The target is a LysR family transcriptional regulator from Betaproteobacteria: MPSLRQIQYFLTVADLGGFTPAAGALHVAQSALSRQIGQLEDELGFVLFDREPRGVRLTPAGALYRERVASIPATLTAAADEGAQLSRGRPACCGCCIPVPCPSAA

The starting design is an 84-residue minibinder: SSPLSRALINYLVLARIGAILDNAEALPDNDPKGDELALENLKKIAPYASIEEIERLIYEIAKKDGSPERAAKRALRQLKKVFQ

The two are predicted to dock like this:
Amino acid sequence: MPSLRQIQYFLTVADLGGFTPAAGALHVAQSALSRQIGQLEDELGFVLFDREPRGVRLTPAGALYRERVASIPATLTAAADEGAQLSRGRPACCGCCIPVPCPSAA
Amino acid sequence: SSPLSRALINYLVLARIGAILDNAEALPDNDPKGDELALENLKKIAPYASIEEIERLIYEIAKKDGSPERAAKRALRQLKKVFQ
């Protein structure tokens, strides 16, 4: 199963257009980054990048994968923040004008 | 200000420890870039976790990811340099 770390590495390479700038932004060695992308490709069963002499280019499958996973880190972060906000903002008892659910038990 | 959520803090810490282990596995033990990158990554998480918590997480993540024992040992040596 792909890890969130591998997805972040992939998105950063795709966003910055190369392994060298992505390695710098991620504070990882280029060899570590390349190895992890290779492992991700092996787990997926398809390649994400075409390795060119002067850079990298997304394959058609890589472009689709990028589109589908691009929001995963932000979505997880937003869900956690929203859950924490709802837990803190839970009303003790219903009696206000705002459309918050009345707790059936509290 | 908006404090970071616990989920964001946990994600940051786990991601940075994973990067340390990835680097330790990929780089030769005598390559000073490995120590430099570990220092950079440990500094990013030092405000959010004690040395004991980081040490525990290095072992837990290395086990979960199947990282070689040498990568975990290297990360621990580098951790001790940061907190000494």

All structures and binding effects here are computed, not measured, and may be mistaken.

## Step 1: positions 25 and 40

With E to Q at both positions 25 and 40, the modelled complex seems about as tightly bound as the starting design, which remains the current lead. On the binder's first helix, Q25 gives up the salt bridge that E25 makes with target R35. On the second helix, Q40 hydrogen bonds to and packs against target H27, which E40 only grazes. The pose also shifts, so the tie could hide offsetting effects.

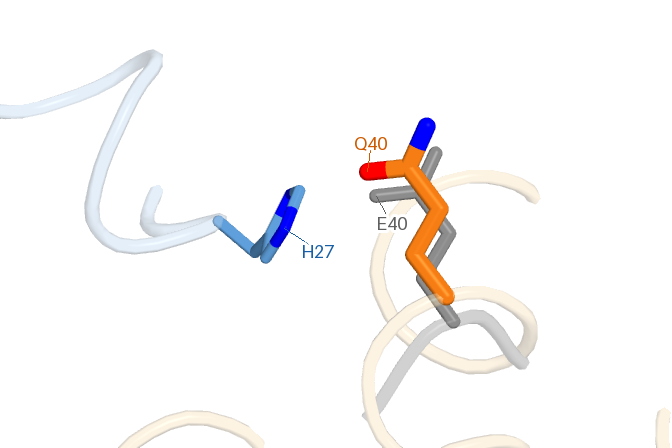
E to Q at position 40 beside target H27, with the old binder overlaid on the new pose, the old side chain gray, the new one orange and target residues blue. These views use one predicted model apiece and draw its polar contacts as dashes; the description keeps to bonds found in a majority of the models.

## Step 2: position 27

In the variant with L to Y at position 27, the predicted interaction is greatly weakened. Binder L27 sits in a loop and rests against target A29. The tyrosine variant has no reliable pose to inspect, but a large, rigid ring may be hard to fit here.

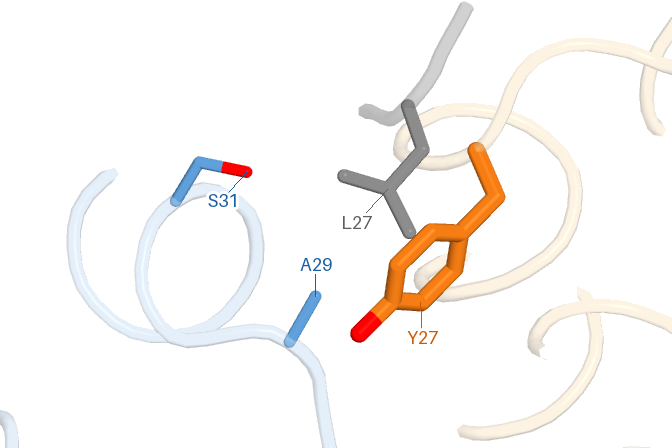
L to Y at position 27, with target A29 and S31.

## Step 3: position 40

E to T at position 40 roughly ties with the current lead in predicted binding, and is not kept. The shorter, branched threonine packs against target H27 more than glutamate does. An added contact, then, need not bring an advantage.

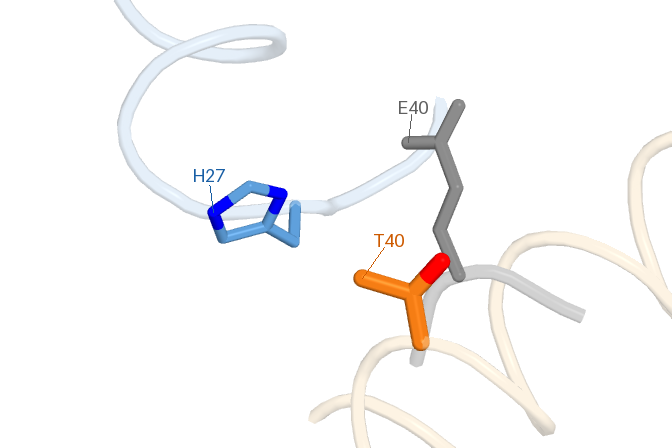
E to T at position 40, with target H27.

## Step 4: positions 11 and 27

With Y to I at position 11 and L to Q at position 27, the modelled complex seems far more loosely bound. On the first helix, I11 still packs against target L4 but has no hydroxyl to repeat tyrosine's hydrogen bond to target Q8. Polar Q27 loses leucine's contact with target A29, and the pose moves. Either substitution, or both, could be responsible.

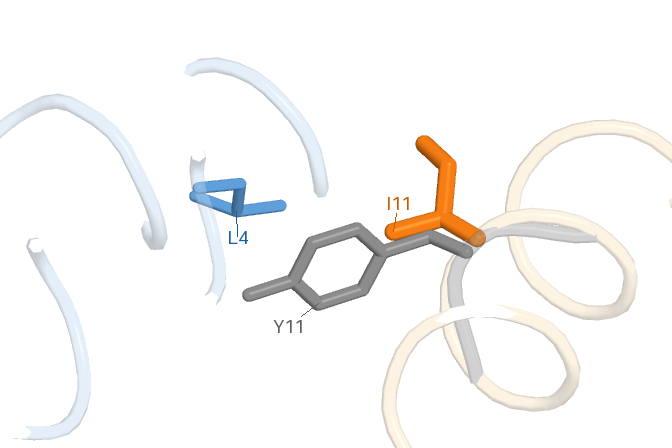
Y to I at position 11 beside target L4, with the old binder overlaid on the new pose.

## Step 5: position 22

D to N at position 22 puts the variant far behind the current lead in predicted binding. Binder D22, on the first helix, forms a salt bridge with target R5 and hydrogen bonds to target Y9 and Q36. Asparagine has nearly the same shape but no charge, and it yields no dependable pose. This suggests that the carboxylate helps anchor the complex.

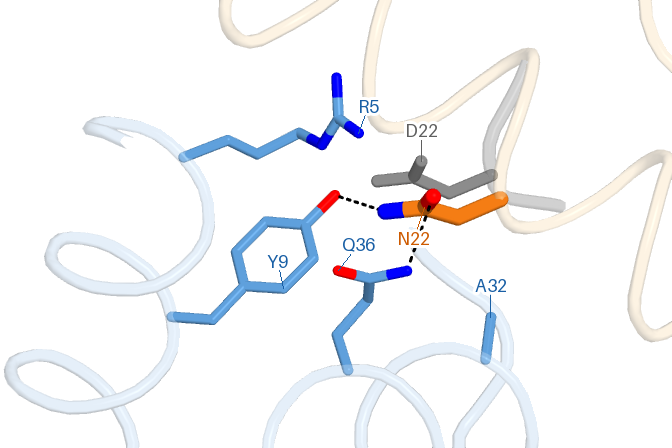
D to N at position 22, with target R5, Y9, A32 and Q36.

## Step 6: positions 8 and 18

In the variant with L to D at position 8 and G to H at position 18, both on the first helix, the predicted interaction is weakened. D8 trades leucine's packing on target T77 for a hydrogen bond, but brings a negative charge close to target D81. H18 packs against and hydrogen bonds to target R5, which glycine scarcely reaches. Charge repulsion may outweigh the new bonds, although the histidine could also carry a cost.

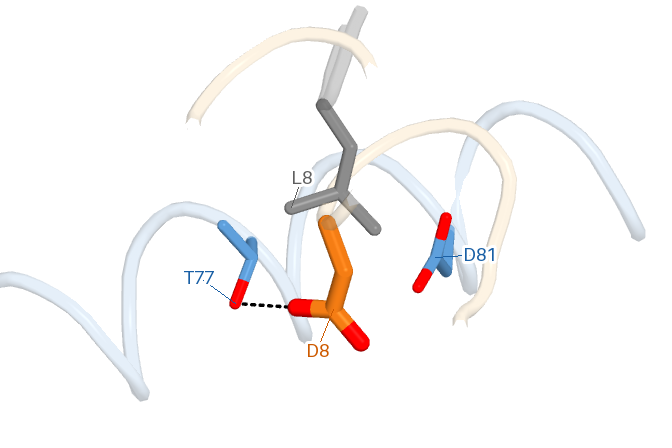
L to D at position 8, with target T77 and D81.

## Step 7: position 22

With D to Q at position 22, the complex is predicted to be much more loosely bound, and no pose can be trusted. Glutamine is neutral and longer than aspartate. As with asparagine, an amide seems a poor replacement for the acid facing target R5.

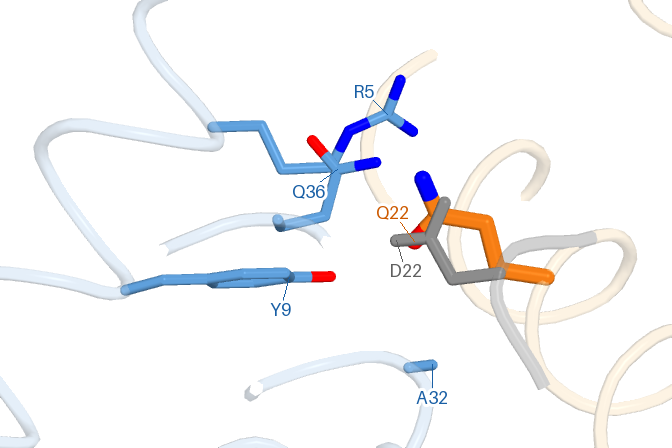
D to Q at position 22, with target R5, Y9, A32 and Q36.

## Step 8: position 15

In the variant with A to M at position 15, the predicted interaction is strengthened, and this design becomes the current lead. Alanine, on the binder's first helix, only brushes target R5, whereas methionine packs against R5, Q8 and Y9. Its flexible, nonpolar chain probably fills spare room along their carbon-rich surfaces. The gain comes even though binder L8 loses its packing on target T77.

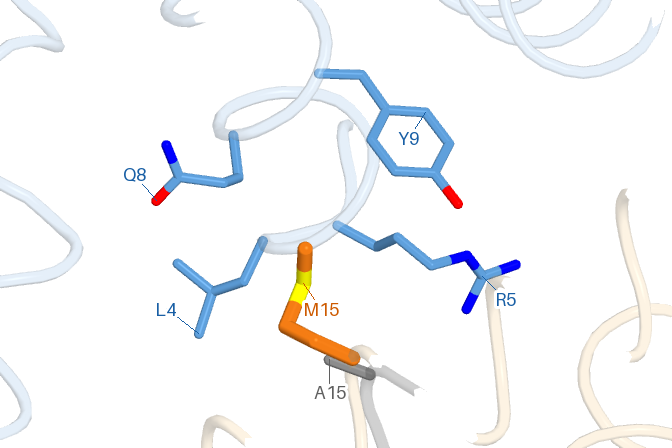
A to M at position 15, with target L4, R5, Q8 and Y9.

## Step 9: position 22

D to Q at position 22, now made alongside M15, leaves a large predicted advantage with the current lead. Again there is no credible pose. The added methionine packing apparently cannot make up for losing aspartate's links to target R5, Y9 and Q36.

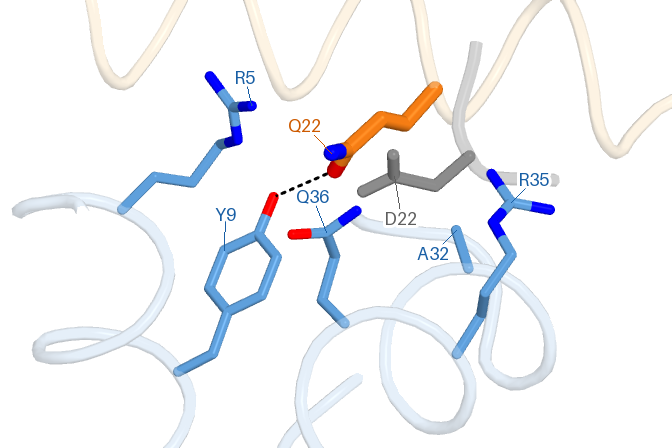
D to Q at position 22, with target R5, Y9, A32, R35 and Q36.

## Step 10: positions 19 and 37

With A to E at position 19 and L to Y at position 37, the modelled complex seems much more loosely bound. Binder A19, on the first helix, lightly touches target R5, Y9, H27 and V28, while E19 packs against Y9 and V28. On the second helix, Y37 adds target V28 to leucine's contacts with H27 and A29. The extra contacts do not explain the loss. One possibility is that glutamate buries a charge in a confined space.

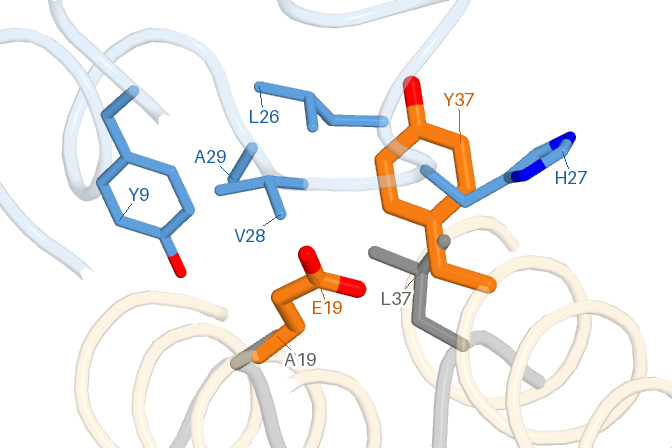
A to E at position 19 and L to Y at position 37, with target Y9, L26, H27, V28 and A29.

## Step 11: position 23

In the variant with N to E at position 23, the predicted interaction is sharply weakened. Binder N23, on the first helix, hydrogen bonds to the backbone of target H27 and A29 and packs on V28. Glutamate gives no reliable pose. Backbone hydrogen bonds demand precise geometry, and a longer side chain without the amide's donor group probably cannot reproduce them.

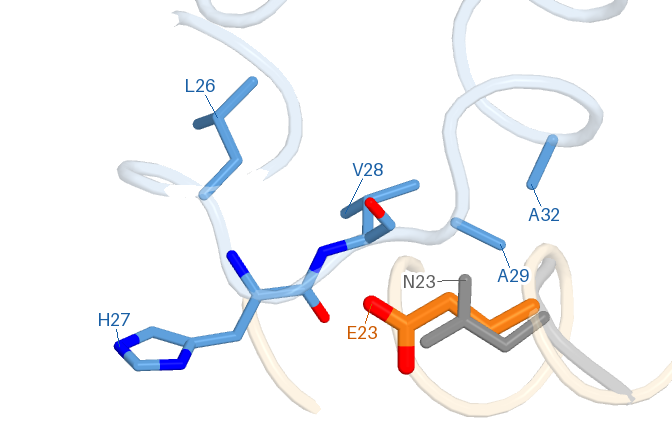
N to E at position 23 with target L26, H27, V28, A29 and A32, the variant overlaid on the earlier design's pose.

## Step 12: positions 37 and 65

L to F at position 37 with D to E at position 65 comes out about level in predicted binding, so the current lead stays. F37 lies against target H27, V28 and A29, and E65, on the third helix, keeps the salt bridge with target R5. Binder L8 also regains target T77. Both substitutions conserve the local chemistry, which may be why the pair is tolerated.

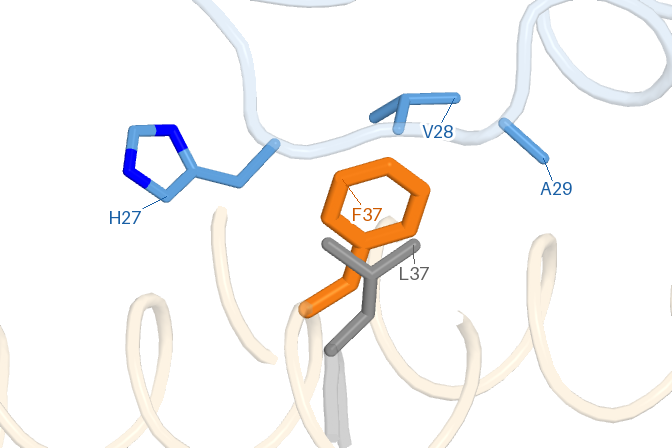
L to F at position 37, with target H27, V28 and A29.

## Step 13: positions 22 and 44

With D to E at position 22 and K to R at position 44, the modelled complex seems far more loosely bound. E22 still reaches target R5, Y9 and Q36, and R44, on the second helix, adds a hydrogen bond to lysine's packing on target H27. However, the pose shifts and binder E25 stops packing on target R35. The longer acid may keep its partners only by displacing the helix, though arginine's part cannot be separated.

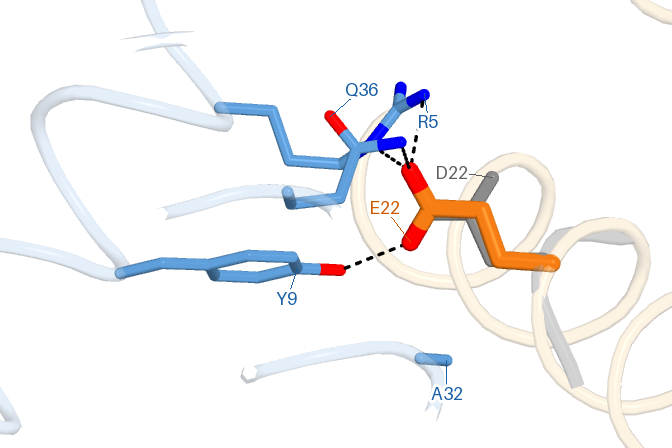
D to E at position 22 with target R5, Y9, A32 and Q36, the old binder overlaid on the new pose.

## Step 14: position 40

In the variant with E to N at position 40, the predicted interaction is essentially preserved, and the current lead is unchanged. Asparagine makes no lasting contact with the target, while glutamate only skims target H27. Together with the threonine result, this suggests that position 40 contributes little.

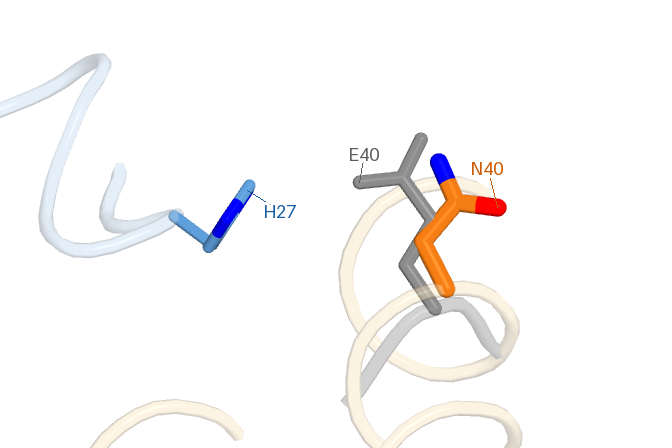
E to N at position 40, with target H27.

## Step 15: positions 11 and 44

Y to S at position 11 with K to L at position 44 takes the advantage in predicted binding and becomes the current lead. Small S11 gives up tyrosine's contacts with target L4, Q8 and T77, while binder L8 packs on T77 again. L44 lies against target H27 as lysine does, but without a charge. Removing the ring may let the helix settle, or leucine may better suit the histidine's face; the pair does not tell us which. It does show that Y11 is dispensable in this setting.

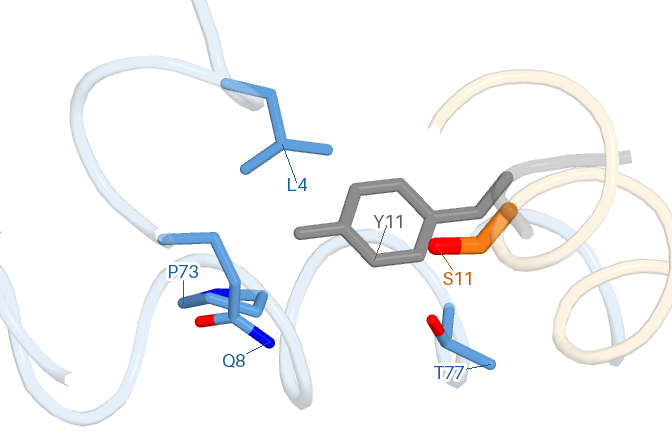
Y to S at position 11, with target L4, Q8, P73 and T77.

## Step 16: positions 22 and 61

With D to Y at position 22 and I to H at position 61, the complex is predicted to be far more loosely bound, with no trustworthy pose. Binder I61, on the third helix, has only glancing contact with target R5. Tyrosine replaces the acid facing that arginine with a bulky, neutral ring. Earlier results make position 22 the likelier cause, but H61 may contribute.

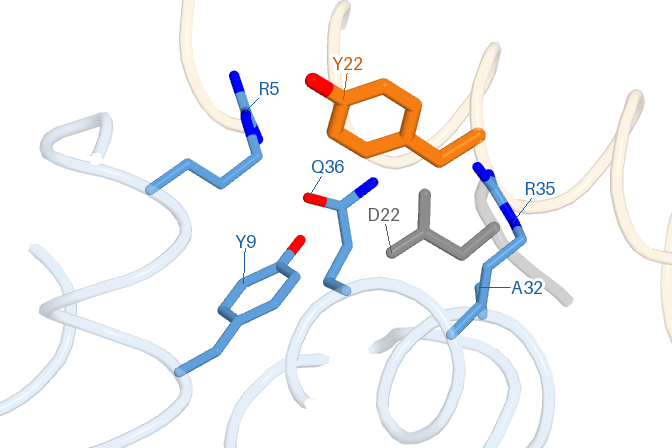
D to Y at position 22, with target R5, Y9, A32, R35 and Q36.

## Step 17: position 19

In the variant with A to P at position 19, the predicted interaction is greatly weakened. Proline packs against target R5 and V28, which alanine only skims. Farther away, binder S5 and A7 lose their hydrogen bonds to target D81, and A7 no longer packs on target T77. Proline lacks the backbone NH that a helix needs, so it may distort the first helix and loosen these distant contacts.

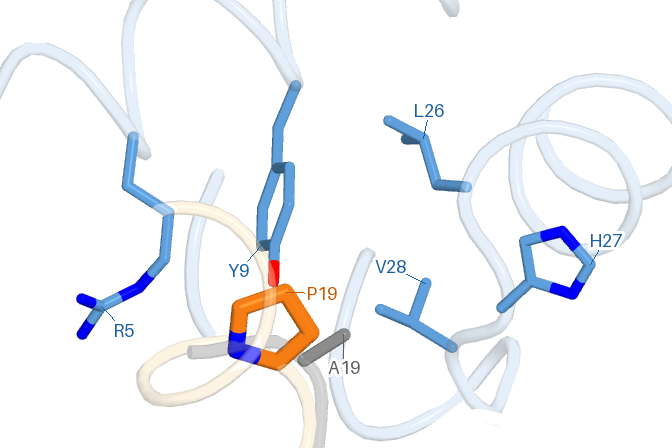
A to P at position 19, with target R5, Y9, L26, H27 and V28.

## Step 18: positions 15 and 19

M to N at position 15 with A to E at position 19 falls far short of the current lead in predicted binding. N15 hydrogen bonds to target Q8 but gives up methionine's broad packing. E19 again presses against target Y9 and V28. Both are plausible liabilities, and each replacement of A19 has accompanied a large loss, hinting that this spot suits a small residue.

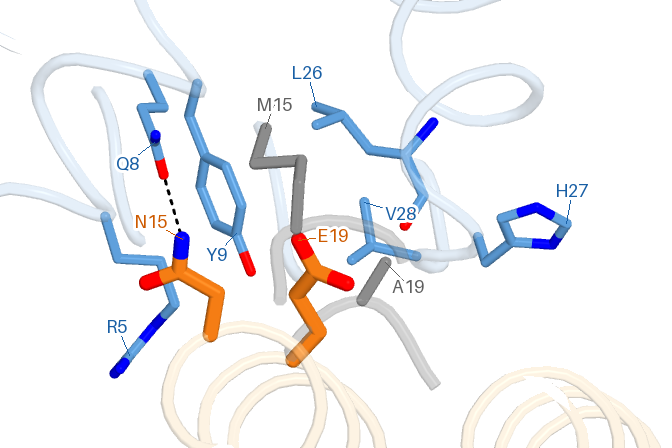
M to N at position 15 and A to E at position 19, with target R5, Q8, Y9, L26, H27 and V28.

## Step 19: positions 6 and 23

With R to K at position 6 and N to Q at position 23, the modelled complex seems much more loosely bound. Near the start of the first helix, K6 loses arginine's faint contact with target D81, and the backbone hydrogen bond from binder A7 to D81 disappears too. Q23 still bonds to the backbone of target A29 but loses H27 and V28. Length may matter at position 23 even when the amide is kept, although this pair does not isolate it.

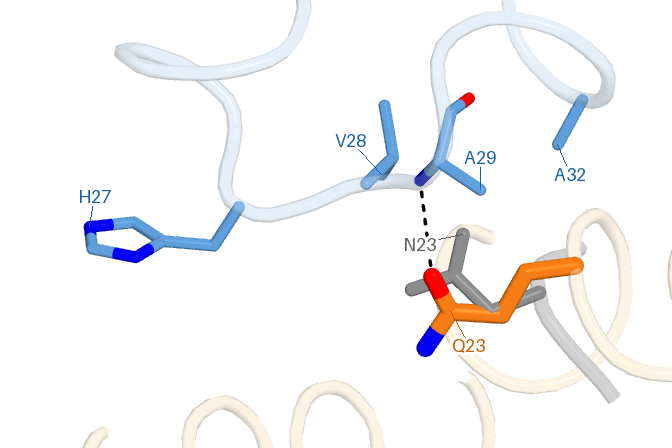
N to Q at position 23, with target H27, V28, A29 and A32.

## What the target wants

The best design overall comes from step 15 and carries A to M at position 15, Y to S at position 11 and K to L at position 44. Its modelled interface is confident, and it is predicted to bind far better than the starting design.

Its sequence is: SSPLSRALINSLVLMRIGAILDNAEALPDNDPKGDELALENLKLIAPYASIEEIERLIYEIAKKDGSPERAAKRALRQLKKVFQ

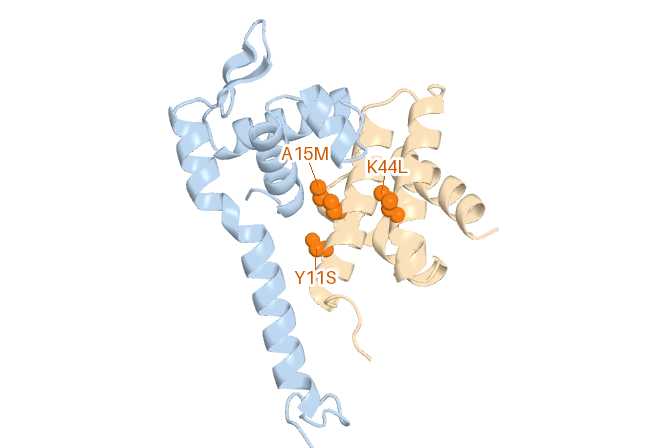
The final complex, with the target pale blue, the binder pale orange and the side chains that differ from the start as orange spheres.

The predictions favor a binder whose first helix presents a short acid, D22, to target R5, Y9 and Q36, and a short amide, N23, to the backbone of target H27 and A29. They also favor a flexible nonpolar residue, M15, against target R5, Q8 and Y9, with a small alanine at position 19.

Around this core, the favored design packs L8 on target T77, L27 on target A29, and L37 and L44 on target H27. It keeps salt bridges from E25 to target R35 and from D65 to target R5. Its hydrogen bonds from S5 and A7 to target D81, and from R16 and N41 to the target's backbone, are never tested by substitution. Position 40 accepts several polar residues, position 11 needs no ring when paired with L44, and F37 and E65 are tolerated together.

The predictions argue against neutralizing position 22, placing glutamate at 23, proline at 19 or tyrosine at 27. Less certainly, since these come paired with other substitutions, they disfavor a longer acid at 22, a longer amide at 23, glutamate at 19 and an acid at 8 near target D81.